# Designing a minibinder for a hemerythrin-like protein

The target is a hemerythrin-like domain-containing protein from Geobacteraceae.

Target sequence: MPIIEWKDCYVVGIQEIDQHHQSLVQYLNKTYDHFREGHQLDPSVLEILIDYSMQHFGCEERWMENSSYPKLGTHKDEHRQFRAKISQLKKKRALDTKASVELLWFLCNWVTHHIRETDAEFGRYLSTKSRHGVTTT

Starting binder sequence: SLFARFMSASPSERKRILREAARIIRESGNERLLELLRSMLEAEEEEEEGGGDGADAAFEKFANFDLSDEDALDFLEAFERAMQ

Here is the predicted structure of the unmutated complex.
């Protein structure tokens, strides 16, 4: 059973963002499966997650800026908290088992909350705003 | 499975999972893990009364709790079993 099951309610309605979310979920599920098999996280896996998350953050912030989303600041705060936590964990040269569980828990919580709550709220905002025009670019 | 299901669950479902994990851990006699699970339950209850997100509070209890590698694996196994 996957650590995060993709659901239709996770769809924000912006193809670029939805593709990023699906990839994050899929990669995290595979990372968890590998950890449970071998009880180790590869540092290169962490770098990939960080790089992909930065691309995703940039994409979201551009969409929110272009649509004048009122809660852009709150979203940037979430992205900043993610960066701070990952930076903290990168300072640990050996990810022992407790640190690995902590990282996986943080990632699952952040991804699920971000997709289900924060980005879904943005999708609803765009739906309301598009009543006055076409989909934002 | 797992942390994502816990974090996205309702407050009542999260408390059920934590109580079940505590029941599983009580059978093994690991008092440190029982202490952790109790603190996570307390954090859930406090945040629920205050309207906050109890799942984040429970995670913070885990993150700040000092565990050996063996205890961390036992926690993970009990947590997985509790969610089945």

Every structure and every effect on binding described here is a computed prediction, not a measurement.

## Around the target's W105

Design 1 makes the binder replacement M40I, and predicted target engagement is comparable to that of the starting sequence, which remains the current lead. In helix 3, M40 rests against the target's W105, whereas the shorter isoleucine finds no lasting partner. This contact appears dispensable.

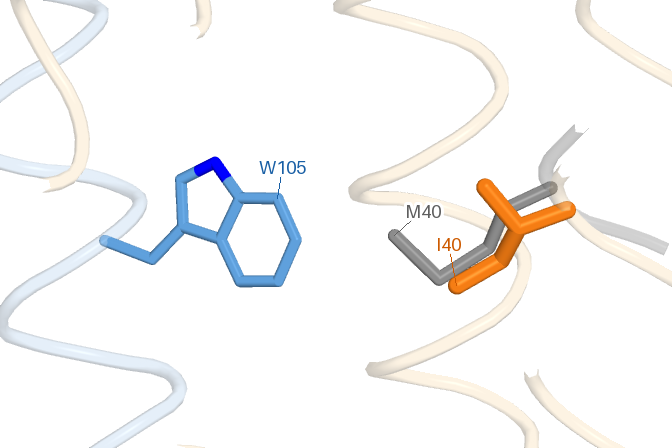
M40I beside the target's W105, with the old side chain gray, the new one orange and the target blue. These views use one predicted model apiece and draw its polar contacts as dashes; a bond that most other predictions lack is treated as absent in the text.

Design 2 pairs F3Y with F59M, and the computed verdict is weaker binding. The binder's F3, in helix 1, lies against the target's I3, L104, W105 and C108, while F59, in helix 4, meets the target's E102, W105 and F106. The variant cannot be placed reliably, and neither replacement can be blamed separately.

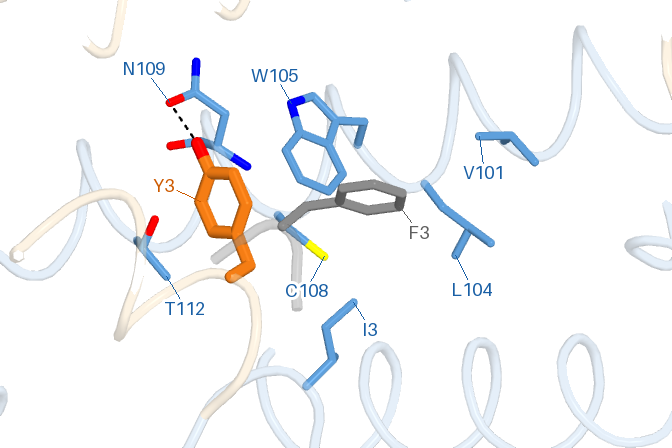
F3Y among target residues including I3, L104, W105 and C108.

In design 3, predicted affinity after M7V improves, giving a new lead. The helix 1 methionine touches the target's W105 and N109; valine keeps only N109, and the binder's F79 also draws away from W105. These contacts do not explain the gain.

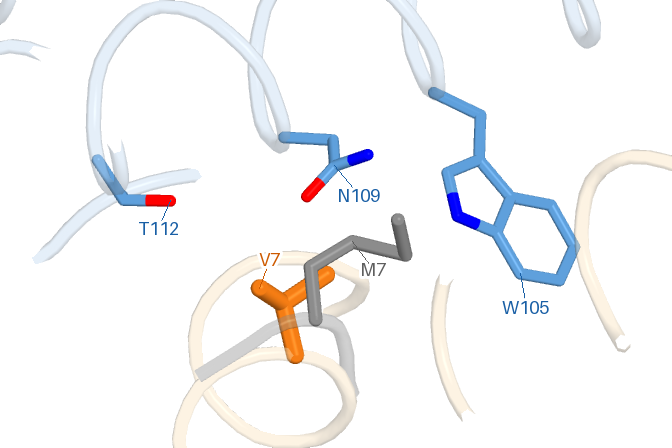
M7V with the target's W105, N109 and T112.

## Facing the target's K98, E102 and R36

Design 4, the A63M variant, is predicted to bind far less well than the current lead. In helix 4, A63 sits against the target's E102 and hydrogen-bonds through its backbone to the target's K98. Methionine yields no dependable pose, suggesting that this close approach leaves little room for a long side chain.

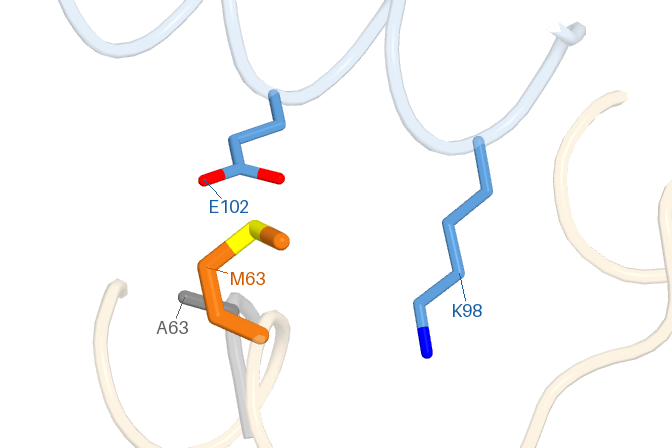
A63M beside the target's K98 and E102.

In design 5, F59L, L76M and E80K together are expected to hinder binding greatly. Besides removing the binder's F59 ring, they alter helix 5, where L76 contacts the target's F35 and R36, and E80 hydrogen-bonds to the target's Y32 and forms a salt bridge with R36. Lysine could repel that arginine, but with three changes and no trustworthy pose, the cause remains open.

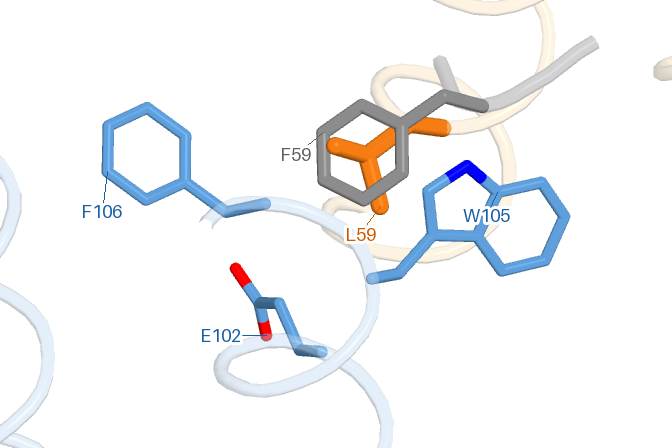
F59L with the target's E102, W105 and F106.

Design 6 introduces L76Y, and modelled engagement stays about level, so the current lead stands. Leucine contacts the target's F35 and R36; tyrosine keeps F35 and both touches and hydrogen-bonds to the target's Y32. Meanwhile, the binder's E80 loses its salt bridge and its F3 leaves the target's I3, perhaps cancelling the benefit.

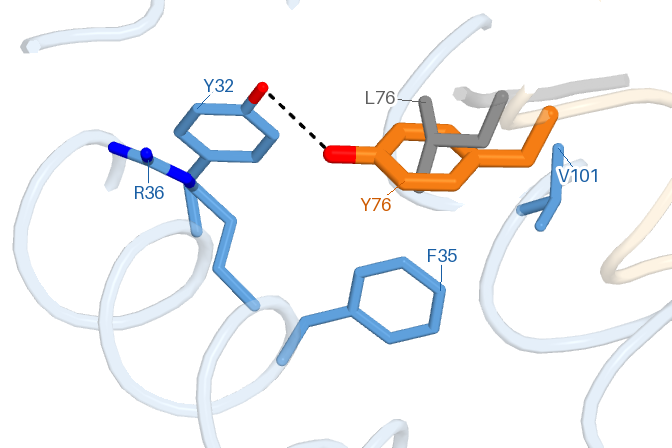
L76Y with the target's Y32, F35, R36 and V101.

For design 7, with L67E and F79V, the predicted verdict is much weaker binding. The binder's loop residue L67 leans on the target's K98, while F79 in helix 5 only grazes the target's W105. Glutamate near lysine looks attractive, yet no credible complex emerges. Losing hydrophobic bulk may unsettle the binder's own fold.

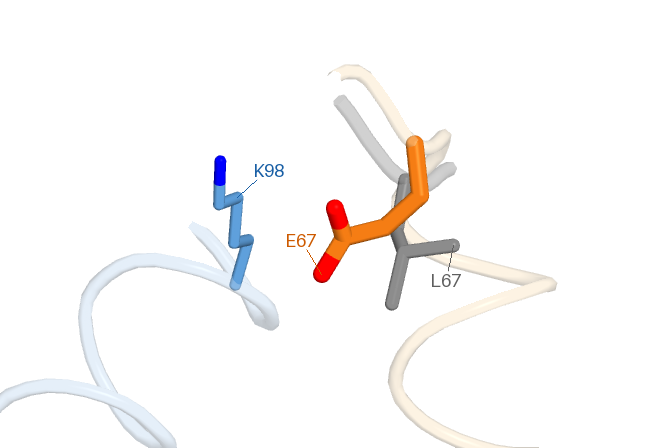
L67E beside the target's K98.

## Along the target's helix from T97 to W110

In design 8, computed affinity after L2F, D56W and A72T improves greatly, and all three join M7V in the current lead. In helix 1, L2 touches the target's Y32, whereas F2 meets its W105. In helix 4, W56 trades aspartate's hydrogen bond to the target's N109 for packing against its F106, N109 and W110. In helix 5, T72 keeps alanine's contacts with the target's T97 and K98 and adds V101. Burying more nonpolar surface plausibly helps, though no replacement can take sole credit.

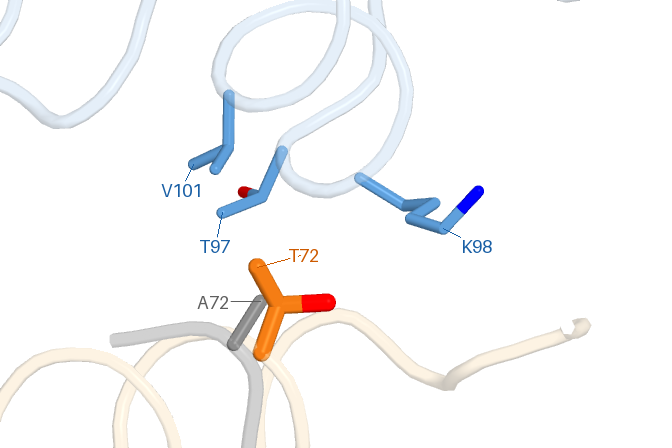
A72T with the target's T97, K98 and V101.

Design 9, the variant with F3W, A63H and D69A, is far inferior to the current lead in predicted binding. W3 keeps phenylalanine's partners except the target's L104, and H63 hydrogen-bonds to the target's E102, where alanine simply packed. In helix 5, A69 gives up aspartate's hydrogen bonds to the target's T97. Bulk at position 63 is a suspect, given A63M.

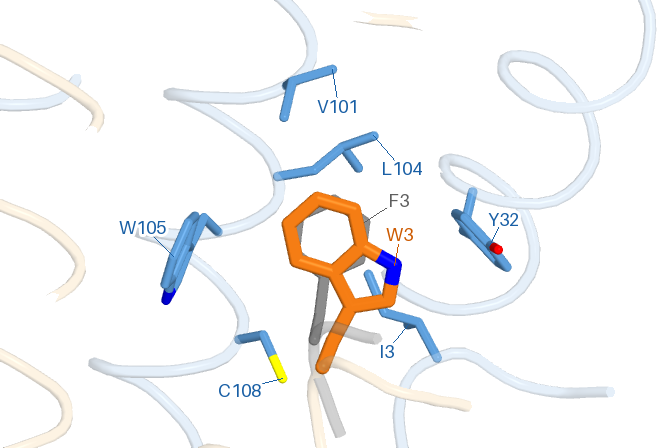
F3W among target residues including Y32, L104 and W105.

In design 10, F3N alone is predicted to hinder binding. The current lead's F3 spans the target's I3, Y32, V101, L104, W105 and C108, but asparagine reaches only I3. A small polar amide seems unable to cover this broad, mostly nonpolar patch.

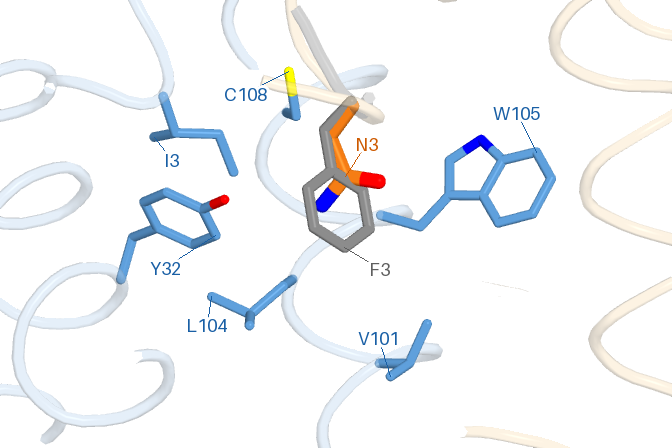
F3N among target residues including I3, V101 and W105.

Design 11 combines F3L and A63L, and modelled engagement falls sharply. Of phenylalanine's partners, L3 retains only the target's I3, L104 and W105. L63 still touches the target's E102 but loses the backbone hydrogen bond to its K98. Reduced coverage at one site and crowding at the other may both contribute.

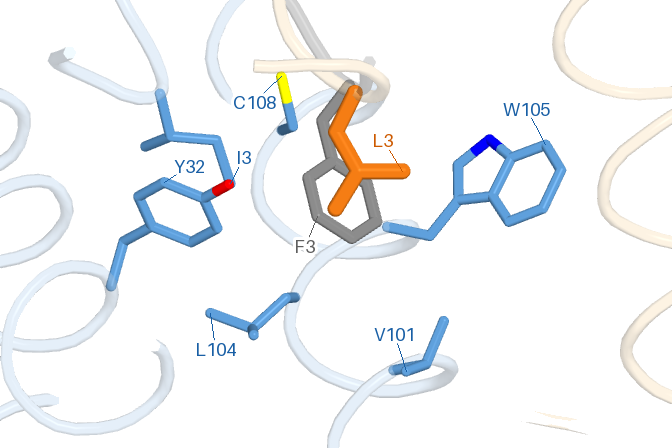
F3L among target residues including I3, L104 and W105.

Design 12 carries T72N, and the computed verdict is much poorer binding. Threonine nestles against the target's T97, K98 and V101, while asparagine gives no reliable placement. Alanine also occupies this site in earlier leads, so the position probably prefers a compact side chain with some nonpolar surface.

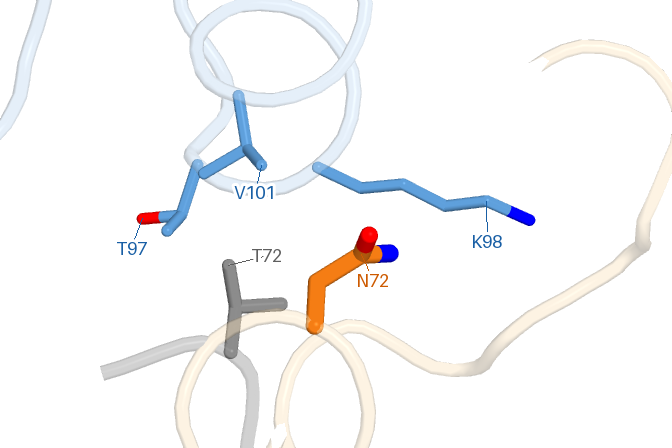
T72N with the target's T97, K98 and V101.

## The binder's outer surface and the interface rim

In design 13, P11R, S28A and S39I are predicted to be neutral for binding and are not kept. These positions in helices 2 and 3 make no persistent contact with the target before or after, which probably explains the indifference.

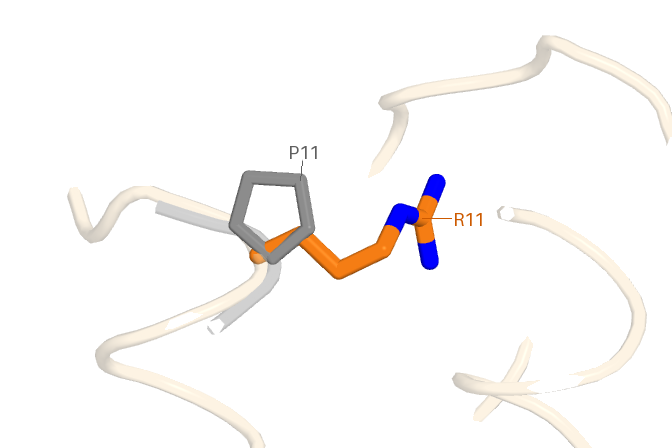
P11R, with no target residue near enough to draw.

In design 14, expected affinity after F2Q, A4V and D69N is essentially unchanged, so the current lead stays. Q2 loses the target's W105, while V4 settles on the target's C108, which alanine only brushes. N69 removes a negative charge near the target's D96 and keeps a hydrogen bond to the backbone of its T97. Gains and losses may balance, or each may be small.

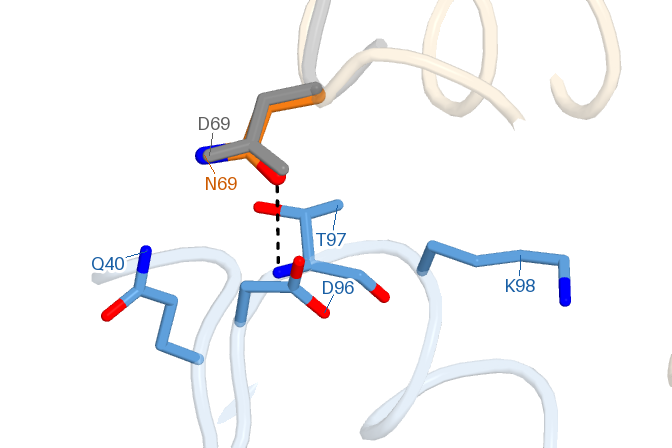
D69N with the target's Q40, D96, T97 and K98.

Design 15, the variant with F6Y and D69K, is superior in predicted binding and becomes the current lead. In helix 1, Y6 lies against the target's W105 as phenylalanine does. K69 still touches the target's T97 but forfeits aspartate's hydrogen bonds. Reversing the charge near the target's D96 may outweigh that loss, although the tyrosine could also contribute. D69A and D69N remove the negative charge without a gain, but both come with other replacements.

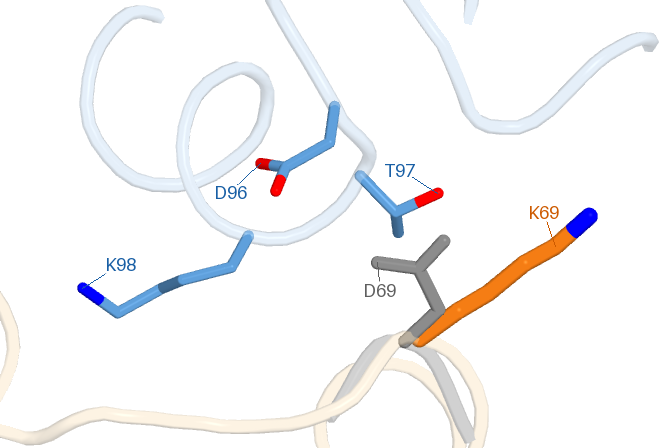
D69K with the target's D96, T97 and K98.

## Binder helices 4 and 5

In design 16, F62L is expected to hinder binding severely. The helix 4 ring covers the target's K98, V101, E102 and W105. Leucine preserves the backbone hydrogen bond to K98 but packs against W105 alone, suggesting that the bond cannot substitute for the ring's broad surface.

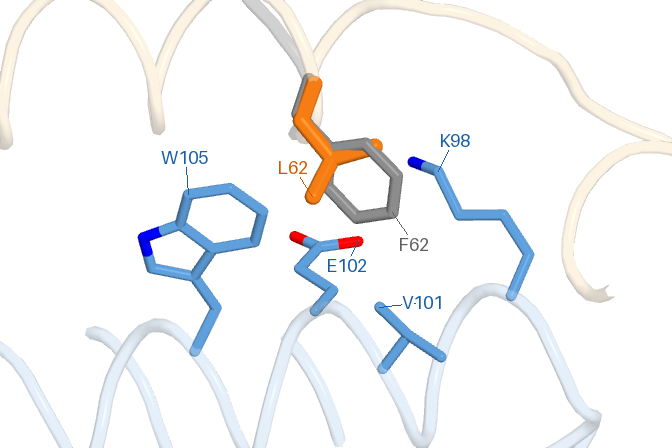
F62L with the target's K98, V101, E102 and W105.

Design 17 brings A4P, A55V and F62H, and predicted engagement drops far below the current lead's, with no convincing pose. Both binder alanines only skim the target, A4 at I3 and C108, and A55 at N109. Proline may disturb helix 1, and histidine may be too polar for the site F62 fills, but these effects cannot be separated.

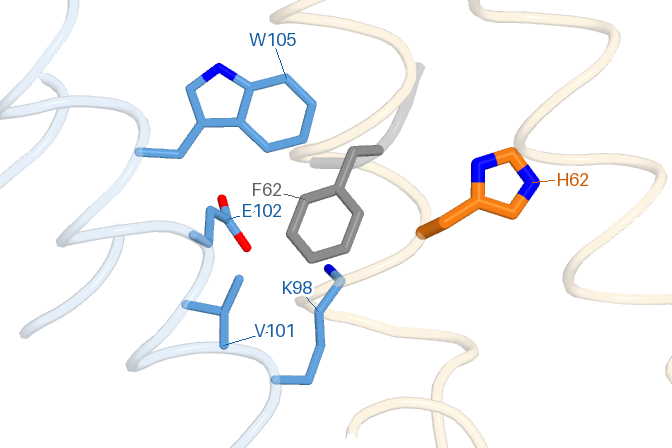
F62H laid onto the earlier design's pose, with the target's K98, V101, E102 and W105.

For design 18, with L73S, the modelled verdict is far weaker binding. In helix 5, L73 rests on the target's H39 and T97, whereas the serine variant cannot be positioned with confidence. Serine probably offers too little nonpolar surface, and it is also less favorable in a helix.

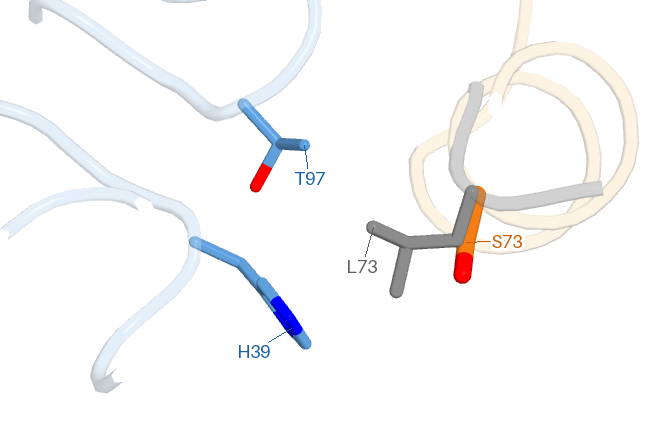
L73S laid onto the earlier design's pose, with the target's H39 and T97.

## The whole interface

The best overall is design 15, which carries L2F, F6Y, M7V, D56W, D69K and A72T. It has a confidently modelled interface and is predicted to bind far better than the starting binder.

Final binder sequence: SFFARYVSASPSERKRILREAARIIRESGNERLLELLRSMLEAEEEEEEGGGDGAWAAFEKFANFDLSKEDTLDFLEAFERAMQ

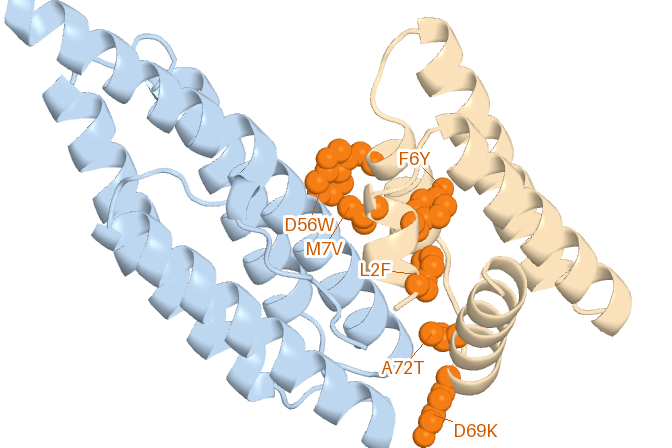
The final complex, with the target pale blue, the binder pale orange and side chains that differ from the start as orange spheres.

The predictions favor a binder that surrounds the target's W105 and its neighbors with aromatic side chains. The clearest cases are phenylalanines at binder positions 3 and 62. The binder's W56 and F59 extend this cover toward the target's F106, though neither is tested alone. Elsewhere on the binder, the predictions favor valine at 7, a small alanine at 63, a compact residue such as threonine at 72, and leucine at 73. Lysine at 69, near the target's D96, is favored in combination with tyrosine at 6.

They disfavor small polar replacements at binder positions 3 and 73, loss of the ring at 62, added bulk at 63 and asparagine at 72. Binder positions 11, 28, 39, 40 and 76 appear to tolerate the replacements tried.